The starting design is a 74-residue minibinder set against a bacterial SprT-like domain-containing protein. All structures and binding changes described here are computed predictions, not experimental observations.

Target sequence: MTVKQIADELCLWQQIEKAVNTILTGESASVLLEKTGQIPIQKSSATRRLGAYVSMGEKPVCIRLQFAQEPDNLKQTFLHEVAHACDHLSRKKGYQSYQRAHGSSWKIWAKELGISPQCRGESPAVRQLHQKRLKLVAVCQKCGAEFHRVRRLNRNRSYTHNRCGGKIQPTNLHKT

Starting design: SLLESLLDEFGIDSADDDIVVARAIGNFTPDEREVIIELFEDLFESGIADRFPSEEELRAFFAELLANIEIYEY

Predicted complex (target, then binder):
């Protein structure tokens, strides 16, 4: 599953092409479209964030998307991550590691892609999913505080309740 | 599992500001650690462990990945 495949399914590839051809010209635009279109899309189970662009140095690794989002939110999130990829891949070698993720350069891409310049989105559907996945995962042995989380704690590790300093007892509802 | 051992070795845990790992090591935020955990899960599902002749080389691969990874979240 790639950026090109998801953009085609969402009817957004022409919009991406237009943005790239507005900001870049000729061979540079064609190269960026090819590189961006080949980026892997990975399904995210995350419920605190809607998507992520992941890179390693000058190379793209993947775009992660939470597909439980409302359709319009999914399009917004997808284009937000495409803006990061375009911003990253359109830069000259050696400059990428010192740019702010949502700086002026990224905002140019966001504008041409027709998306919000905000750094963080919200999805009522994902927020509801988060609430449905919460389970009792631990209890503080000192103060009795209960911790509800989406992911279970690792039983092979020791955890401390930050506020009171007590030892955290993982619950017997753990799944391996 | 080898996955869990690697996450433990690199100090990558789902713990947050309220539930502190006793010997936590890492420069990542809780949200970044969630991305890293899912990335490691996906790599292992793809058979990454079988692509290296030794665990030492596999660890070196993940160490390099973590040293150079950048995460831009929405």
């Amino acid at each position: 599953m790639t950026v090109k495949q998801i953009a085609d399914e969402l009817c957004l590839w022409q919009q991406i092409e237009k943005a790239v051809n507005t900001i870049l010209t000729g061979e540079s635009a064609s190269v960026l479209l090819e590189k961006t279109g080949q980026i892997p899309i990975q399904k995210s189970s995350a419920t605190r964030r809607l998507g992520a662009y992941v890179s390693m140095g000058e190379k793209p690794v993947c775009i992660r998307l939470q597909f439980a989002q409302e359709p319009d939110n999914l399009k917004q999130t997808f284009l937000h991550e495409v803006a990061h990829a375009c911003d990253h891949l359109s830069r000259k070698k050696g400059y990428q590691s010192y740019q702010r993720a949502h700086g002026s350069s990224w905002k140019i891409w966001a504008k041409e892609l027709g998306i919000s310049p905000q750094c963080r989105g919200e999805s009522p559907a994902v927020r509801q999913l988060h609430q449905k996945r919460l389970k009792l995962v631990a209890v503080c042995q000192k103060c009795g505080a209960e911790f509800h989380r989406v992911r279970r704690l690792n039983r092979n590790r020791s955890y401390t309740h930050n506020r009171c300093g007590g030892k955290i007892q993982p619950t017997n509802l753990h799944k391996t | 599992s080898l996955l869990e051992s690697l996450l433990d070795e690199f100090g990558i845990d789902s713990a947050d500001d309220d539930i502190v790992v006793a010997r936590a090591i890492g420069n990542f935020t809780p949200d970044e650690r969630e991305v890293i955990i899912e990335l490691f899960e996906d790599l292992f599902e793809s058979g990454i462990a079988d692509r290296f002749p030794s665990e030492e080389e596999l660890r070196a691969f993940f160490a390099e990945l973590l040293a150079n990874i950048e995460i831009y979240e929405y």

The binder pairs a strand with the target at two sites. Its first strand runs along target S158 to N162, with binder I19 against target F147, L153 and Y159. Its C-terminal strand follows target L50 to G57 and places binder Y72 and Y74 among target side chains. Acidic residues in the binder's first two helices and the loop between them meet target R48, R49, R64, R149, R151 and R157. This design is the first baseline, and each trial is compared with the best design so far.

The first trial is A15T, under which interaction with the target is predicted to be disfavoured. This binder loop position rests against target Y159 as either alanine or threonine. Nearby, binder A22 loses its backbone hydrogen bond to target S158, so the branched side chain may disturb how the loop and strand sit. A15 stays.

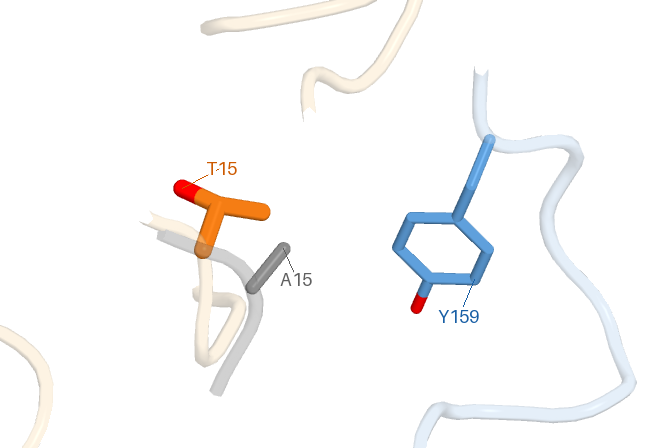
Binder mutation A15T beside target Y159, with the old side chain in gray, the new one in orange and the target in blue. In every panel, a dashed line is a polar contact in that particular model; only those that persist from model to model count as bonds in the text.

Next comes I37R+E70R, whose modelled interface is likely better than the baseline's. In the binder's second helix, I37 only grazes target R151, whereas R37 lies against it despite their shared charge. On the C-terminal strand, position 70 keeps its backbone hydrogen bond to target S55. Arginines can stack face to face, which may help at 37, but the two contributions cannot be separated. Both mutations enter the baseline.

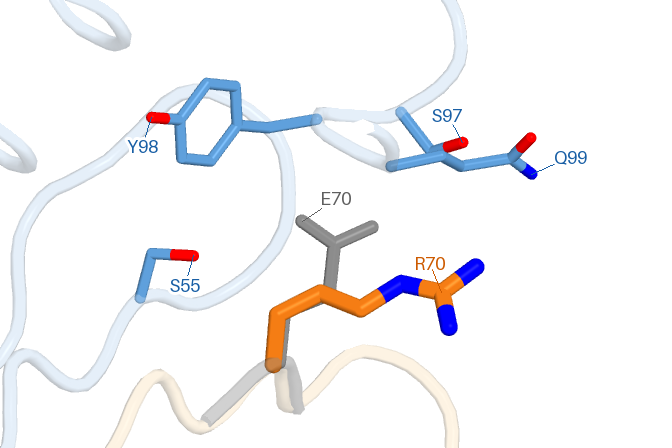
Binder mutation E70R with target S55, S97, Y98 and Q99.

The A22D variant is predicted to gain affinity for the target. In the current baseline, binder A22, just past the first strand, makes only marginal contact with target S158. Aspartate sits against S158 and restores the backbone hydrogen bond seen in the starting design. The gain plausibly comes from a better-seated strand end, and a negative charge may also suit this arginine-rich surface. D22 is carried forward.

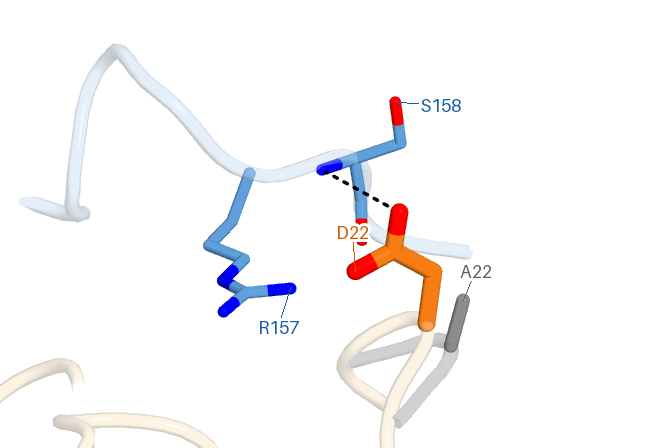
Binder mutation A22D with target R157 and S158.

Under D42S+I69Q, the modelled interaction is strongly disfavoured. Binder D42, in the second helix, gives up its salt bridge to target R64, and serine hydrogen-bonds to target Q42 instead. On the C-terminal strand, glutamine still touches target V54 but offers a polar group where isoleucine offered hydrocarbon. Either change could be costly, and neither is kept.

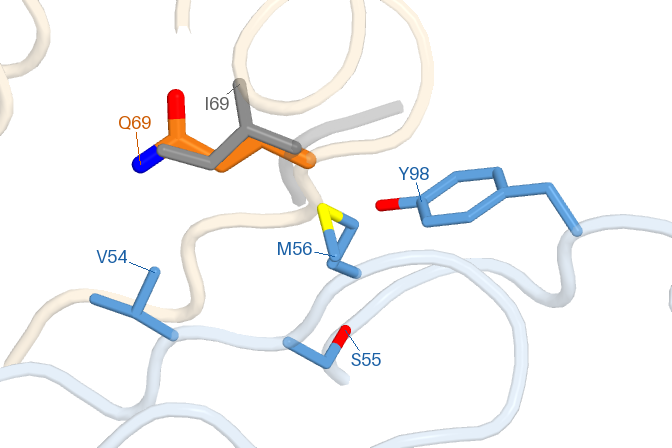
Binder mutation I69Q with target V54, S55, M56 and Y98.

With D8W, the predicted interface is much worse than the baseline's. From the binder's first helix, D8 hydrogen-bonds to target N154 and forms a salt bridge with target R157. Tryptophan leans on R157 but replaces neither bond, and binder D13 loses contact with target Y159. This polar patch appears to prefer a small acid to aromatic bulk, so D8 stays.

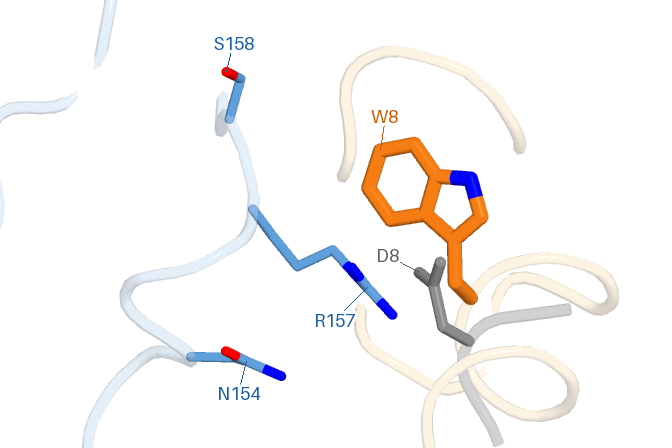
Binder mutation D8W with target N154, R157 and S158.

The L39M variant is expected to keep about the baseline's affinity. Leucine, in the binder's second helix, brushes target V61 and R64, while the more flexible methionine reaches target V54. The new hydrophobic contact brings no evident benefit, and L39 remains.

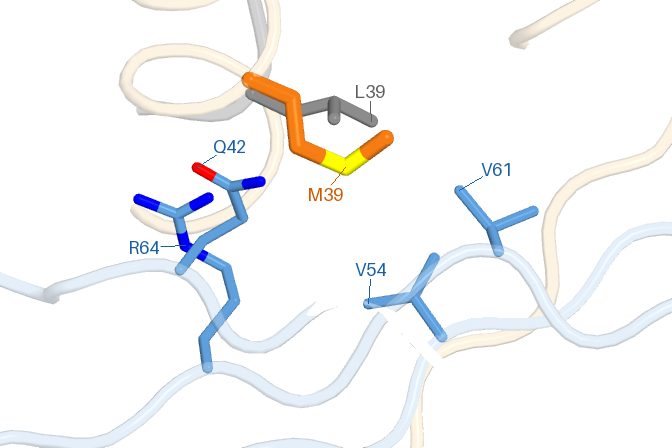
Binder mutation L39M with target Q42, V54, V61 and R64.

Under D18N, predicted binding is essentially unaffected. Asparagine, just before the binder's first strand, drops the salt bridge to target R149 but retains the backbone hydrogen bond to target N162. Binder D16 also pairs with R149, which may make a second charge dispensable. The baseline keeps D18.

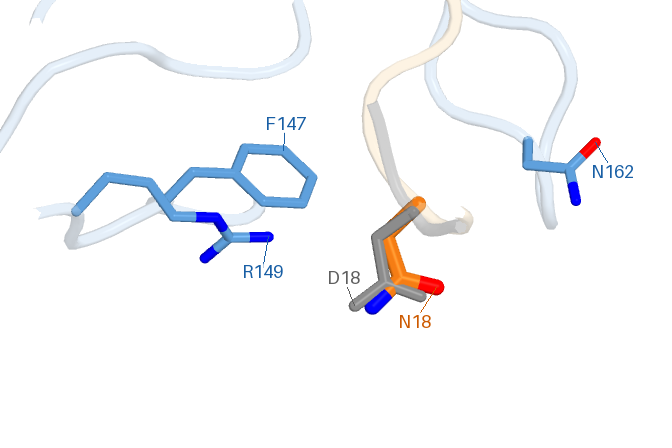
Binder mutation D18N with target F147, R149 and N162.

For D13E+V20S, the modelled interface is likely worse than the baseline's. In the binder loop, the longer glutamate still hydrogen-bonds to target Y159 but no longer lies against it. On the first strand, serine keeps the backbone pairing with target T160 and trades valine's packing on target N162 for a hydrogen bond. Reduced packing could explain the loss, though this trial cannot say at which position. Both mutations are dropped.

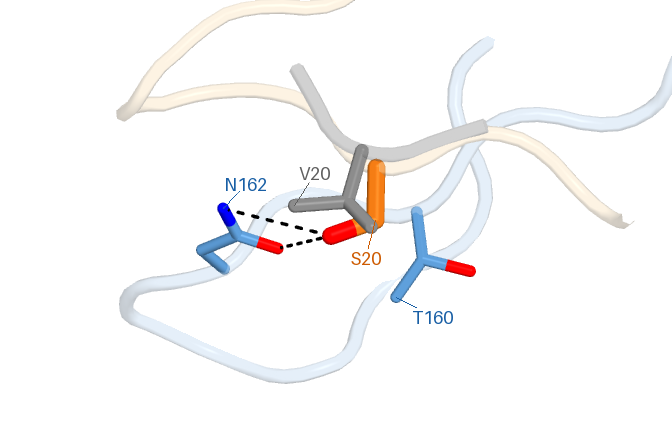
Binder mutation V20S with target T160 and N162.

The R37M variant is predicted to lose affinity. Methionine preserves the contact with target R151 and removes the close approach of two positive charges, which might seem helpful. The contacts do not explain the loss, but this single mutation shows that arginine is preferred over methionine here. R37 stays.

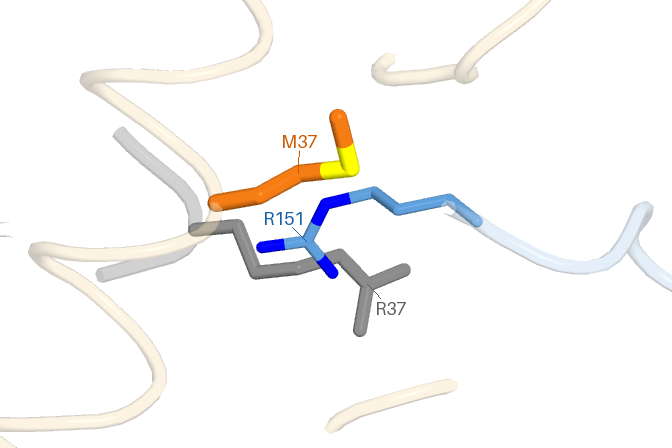
Binder mutation R37M beside target R151.

Under A24S+L65M, the computed interaction is about unchanged. Binder loop position 24 has no lasting target contact as either residue. In the binder's third helix, methionine meets target M56 just as leucine does, a like-for-like hydrophobic exchange. Neither mutation is adopted.

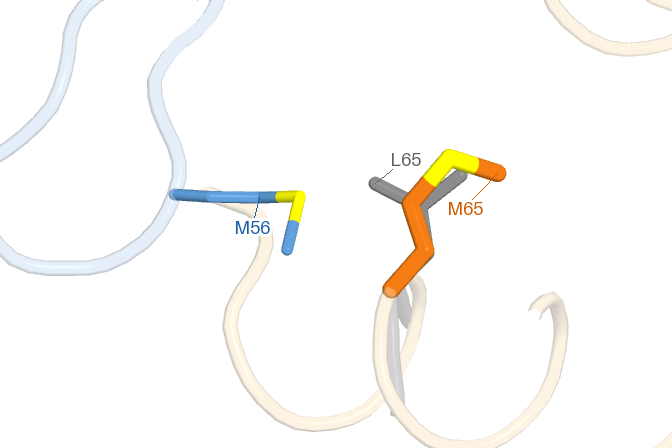
Binder mutation L65M beside target M56.

With D22Q+T29W, the predicted interface falls far below the baseline's. Glutamine retains the packing and backbone hydrogen bond at target S158, while binder loop position 29 stays clear of the target before and after. Neighbouring binder R23 loses contact with target R157. Removing the charge at 22 or crowding the loop with tryptophan could be responsible, but the contacts do not settle it. D22 and T29 remain.

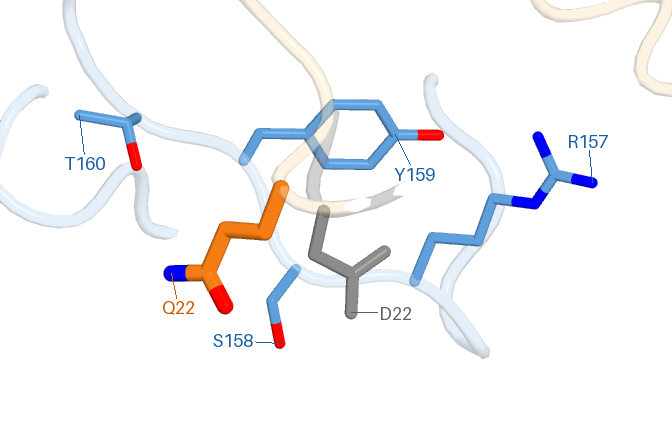
Binder mutation D22Q with target R157, S158, Y159 and T160.

The S14N+E73L variant is expected to hold roughly the baseline's affinity. In the binder loop, asparagine stays against target R151 and adds a hydrogen bond to the backbone of target R152, while binder D13 loses its hold on target Y159. On the C-terminal strand, leucine rests on target R49 as glutamate does, with no salt bridge to give up. The mutations may each be neutral or may offset one another, and neither is kept.

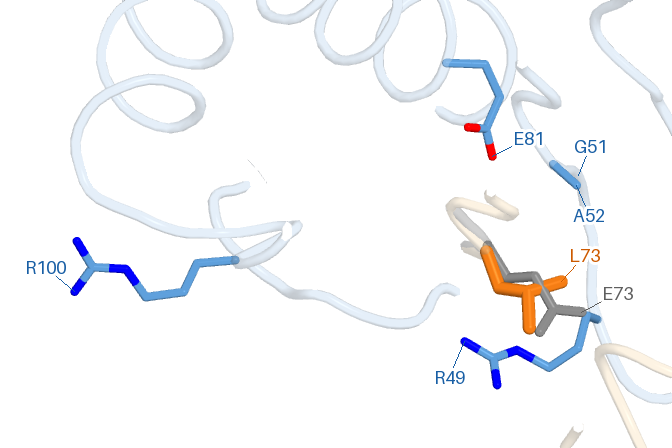
Binder mutation E73L with target R49, G51, A52, E81 and R100.

Under V20S+L65M, modelled binding is largely unaffected. Binder S20 again pairs with the backbone of target T160 and hydrogen-bonds to target N162, and binder M65 again touches target M56. Since V20S is tolerated here, D13E becomes the likelier cause of the earlier D13E+V20S loss, although it is never tested alone. The baseline is unchanged.

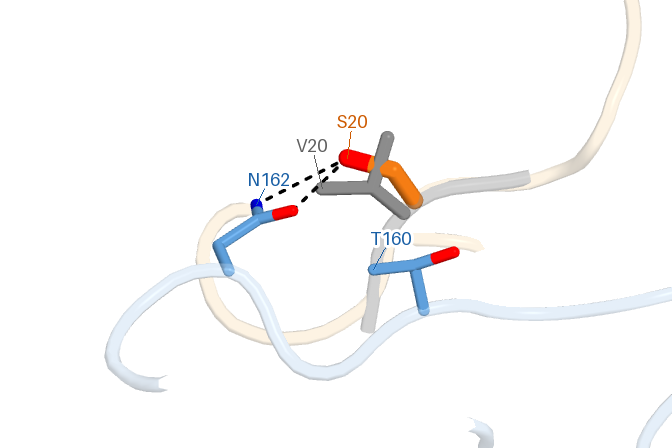
Binder mutation V20S with target T160 and N162.

For L65V, the predicted interface is about equal to the baseline's. The shorter valine still reaches target M56 from the binder's third helix. Leucine, methionine and valine all make this contact, suggesting little selectivity for hydrophobic shape. L65 is retained.

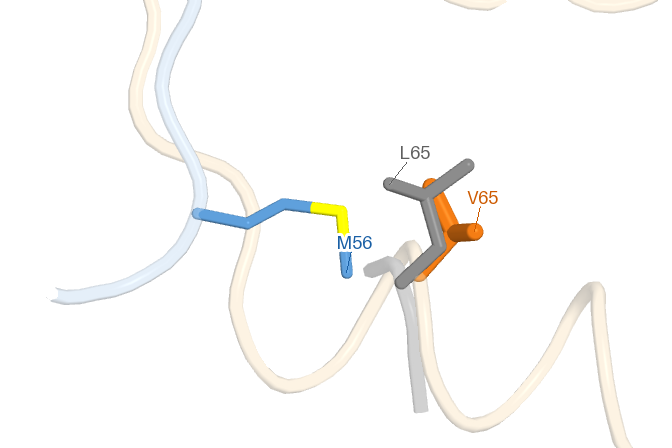
Binder mutation L65V beside target M56.

The R23K variant is predicted to bind about as well as the baseline. Lysine keeps a positive charge in the binder loop near target R157 but no longer rests against it, and binder D13 regains a salt bridge to that arginine. The packing of R23 seems either minor or easily compensated. R23 stays.

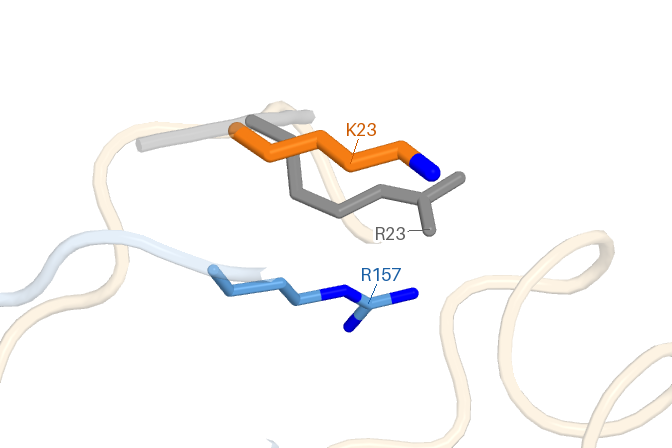
Binder mutation R23K beside target R157.

Under D31P, interaction with the target is predicted to be heavily disfavoured. Near the start of the binder's second helix, D31 lies against target R48 and R49 and forms salt bridges with both. Proline keeps only a contact with R49. The lost charge pairing is the likely cause, though proline may also alter the backbone. D31 is kept.

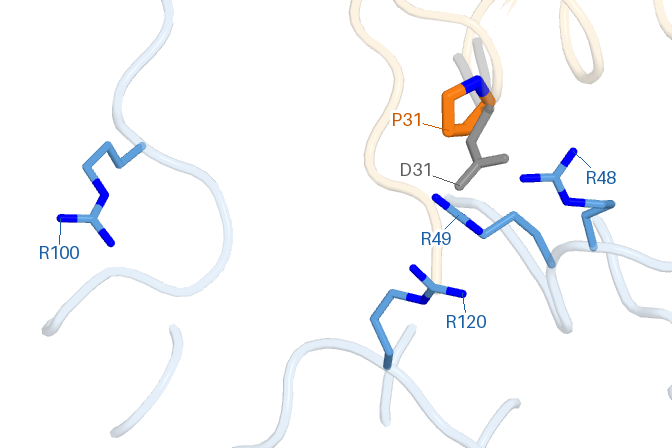
Binder mutation D31P with target R48, R49, R100 and R120.

With R37K+I69L, the modelled interface is much worse than the baseline's. Binder K37 holds a positive charge near target R151 without arginine's packing, so it may bear the repulsion with no compensation. Binder L69 still touches target V54 but lacks the beta-branching that suits isoleucine to a strand. Either or both could account for the drop, and neither is carried forward.

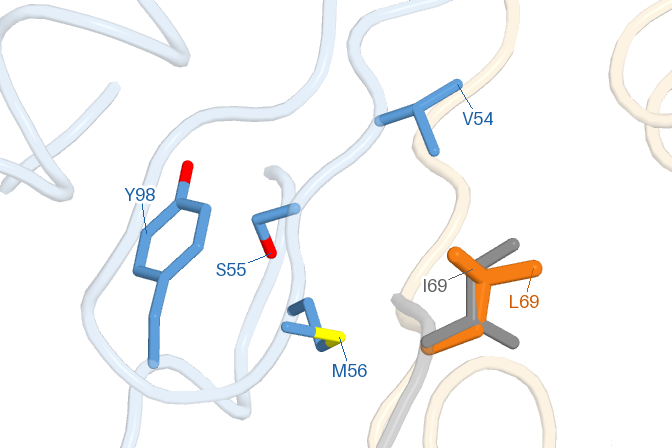
Binder mutation I69L with target V54, S55, M56 and Y98.

The best design overall is the start with A22D+I37R+E70R. It is predicted to bind far better than the starting design, and its interface is modelled with confidence.

Final design: SLLESLLDEFGIDSADDDIVVDRAIGNFTPDEREVIRELFEDLFESGIADRFPSEEELRAFFAELLANIRIYEY

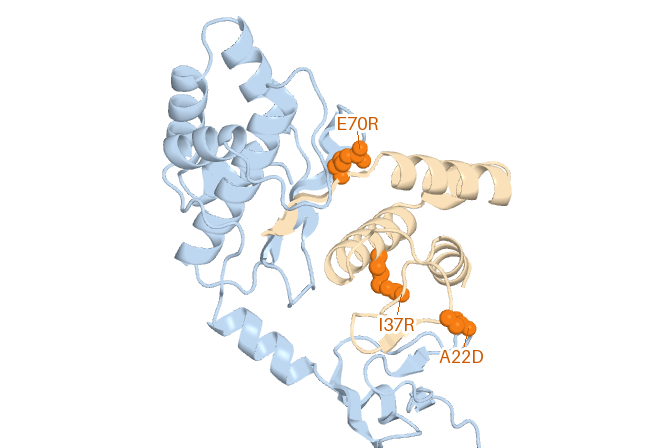
The final complex, with the target in pale blue, the binder in pale orange and the side chains that differ from the start as orange spheres.

The predictions favour a binder that pairs with both target strands and brings acids to selected arginines. The clearest cases are binder D31, facing target R48 and R49, and binder D8, facing target N154 and R157. Aspartate also beats alanine at binder position 22, beside target S158, and arginine beats methionine at 37, against target R151. Binder D13, D42, I69 and R70 are worth keeping, though their evidence comes only from paired mutations. Binder I19, E38, Y72 and Y74 supply extensive hydrophobic, charged and aromatic contacts in the model but are untested.

The predictions leave more freedom at binder positions 18, 23, 39 and 65, and probably at 14, 20, 24 and 73. They argue against tryptophan at 8, threonine at 15 and proline at 31, and they suggest caution with lysine at 37 or any replacement of I69.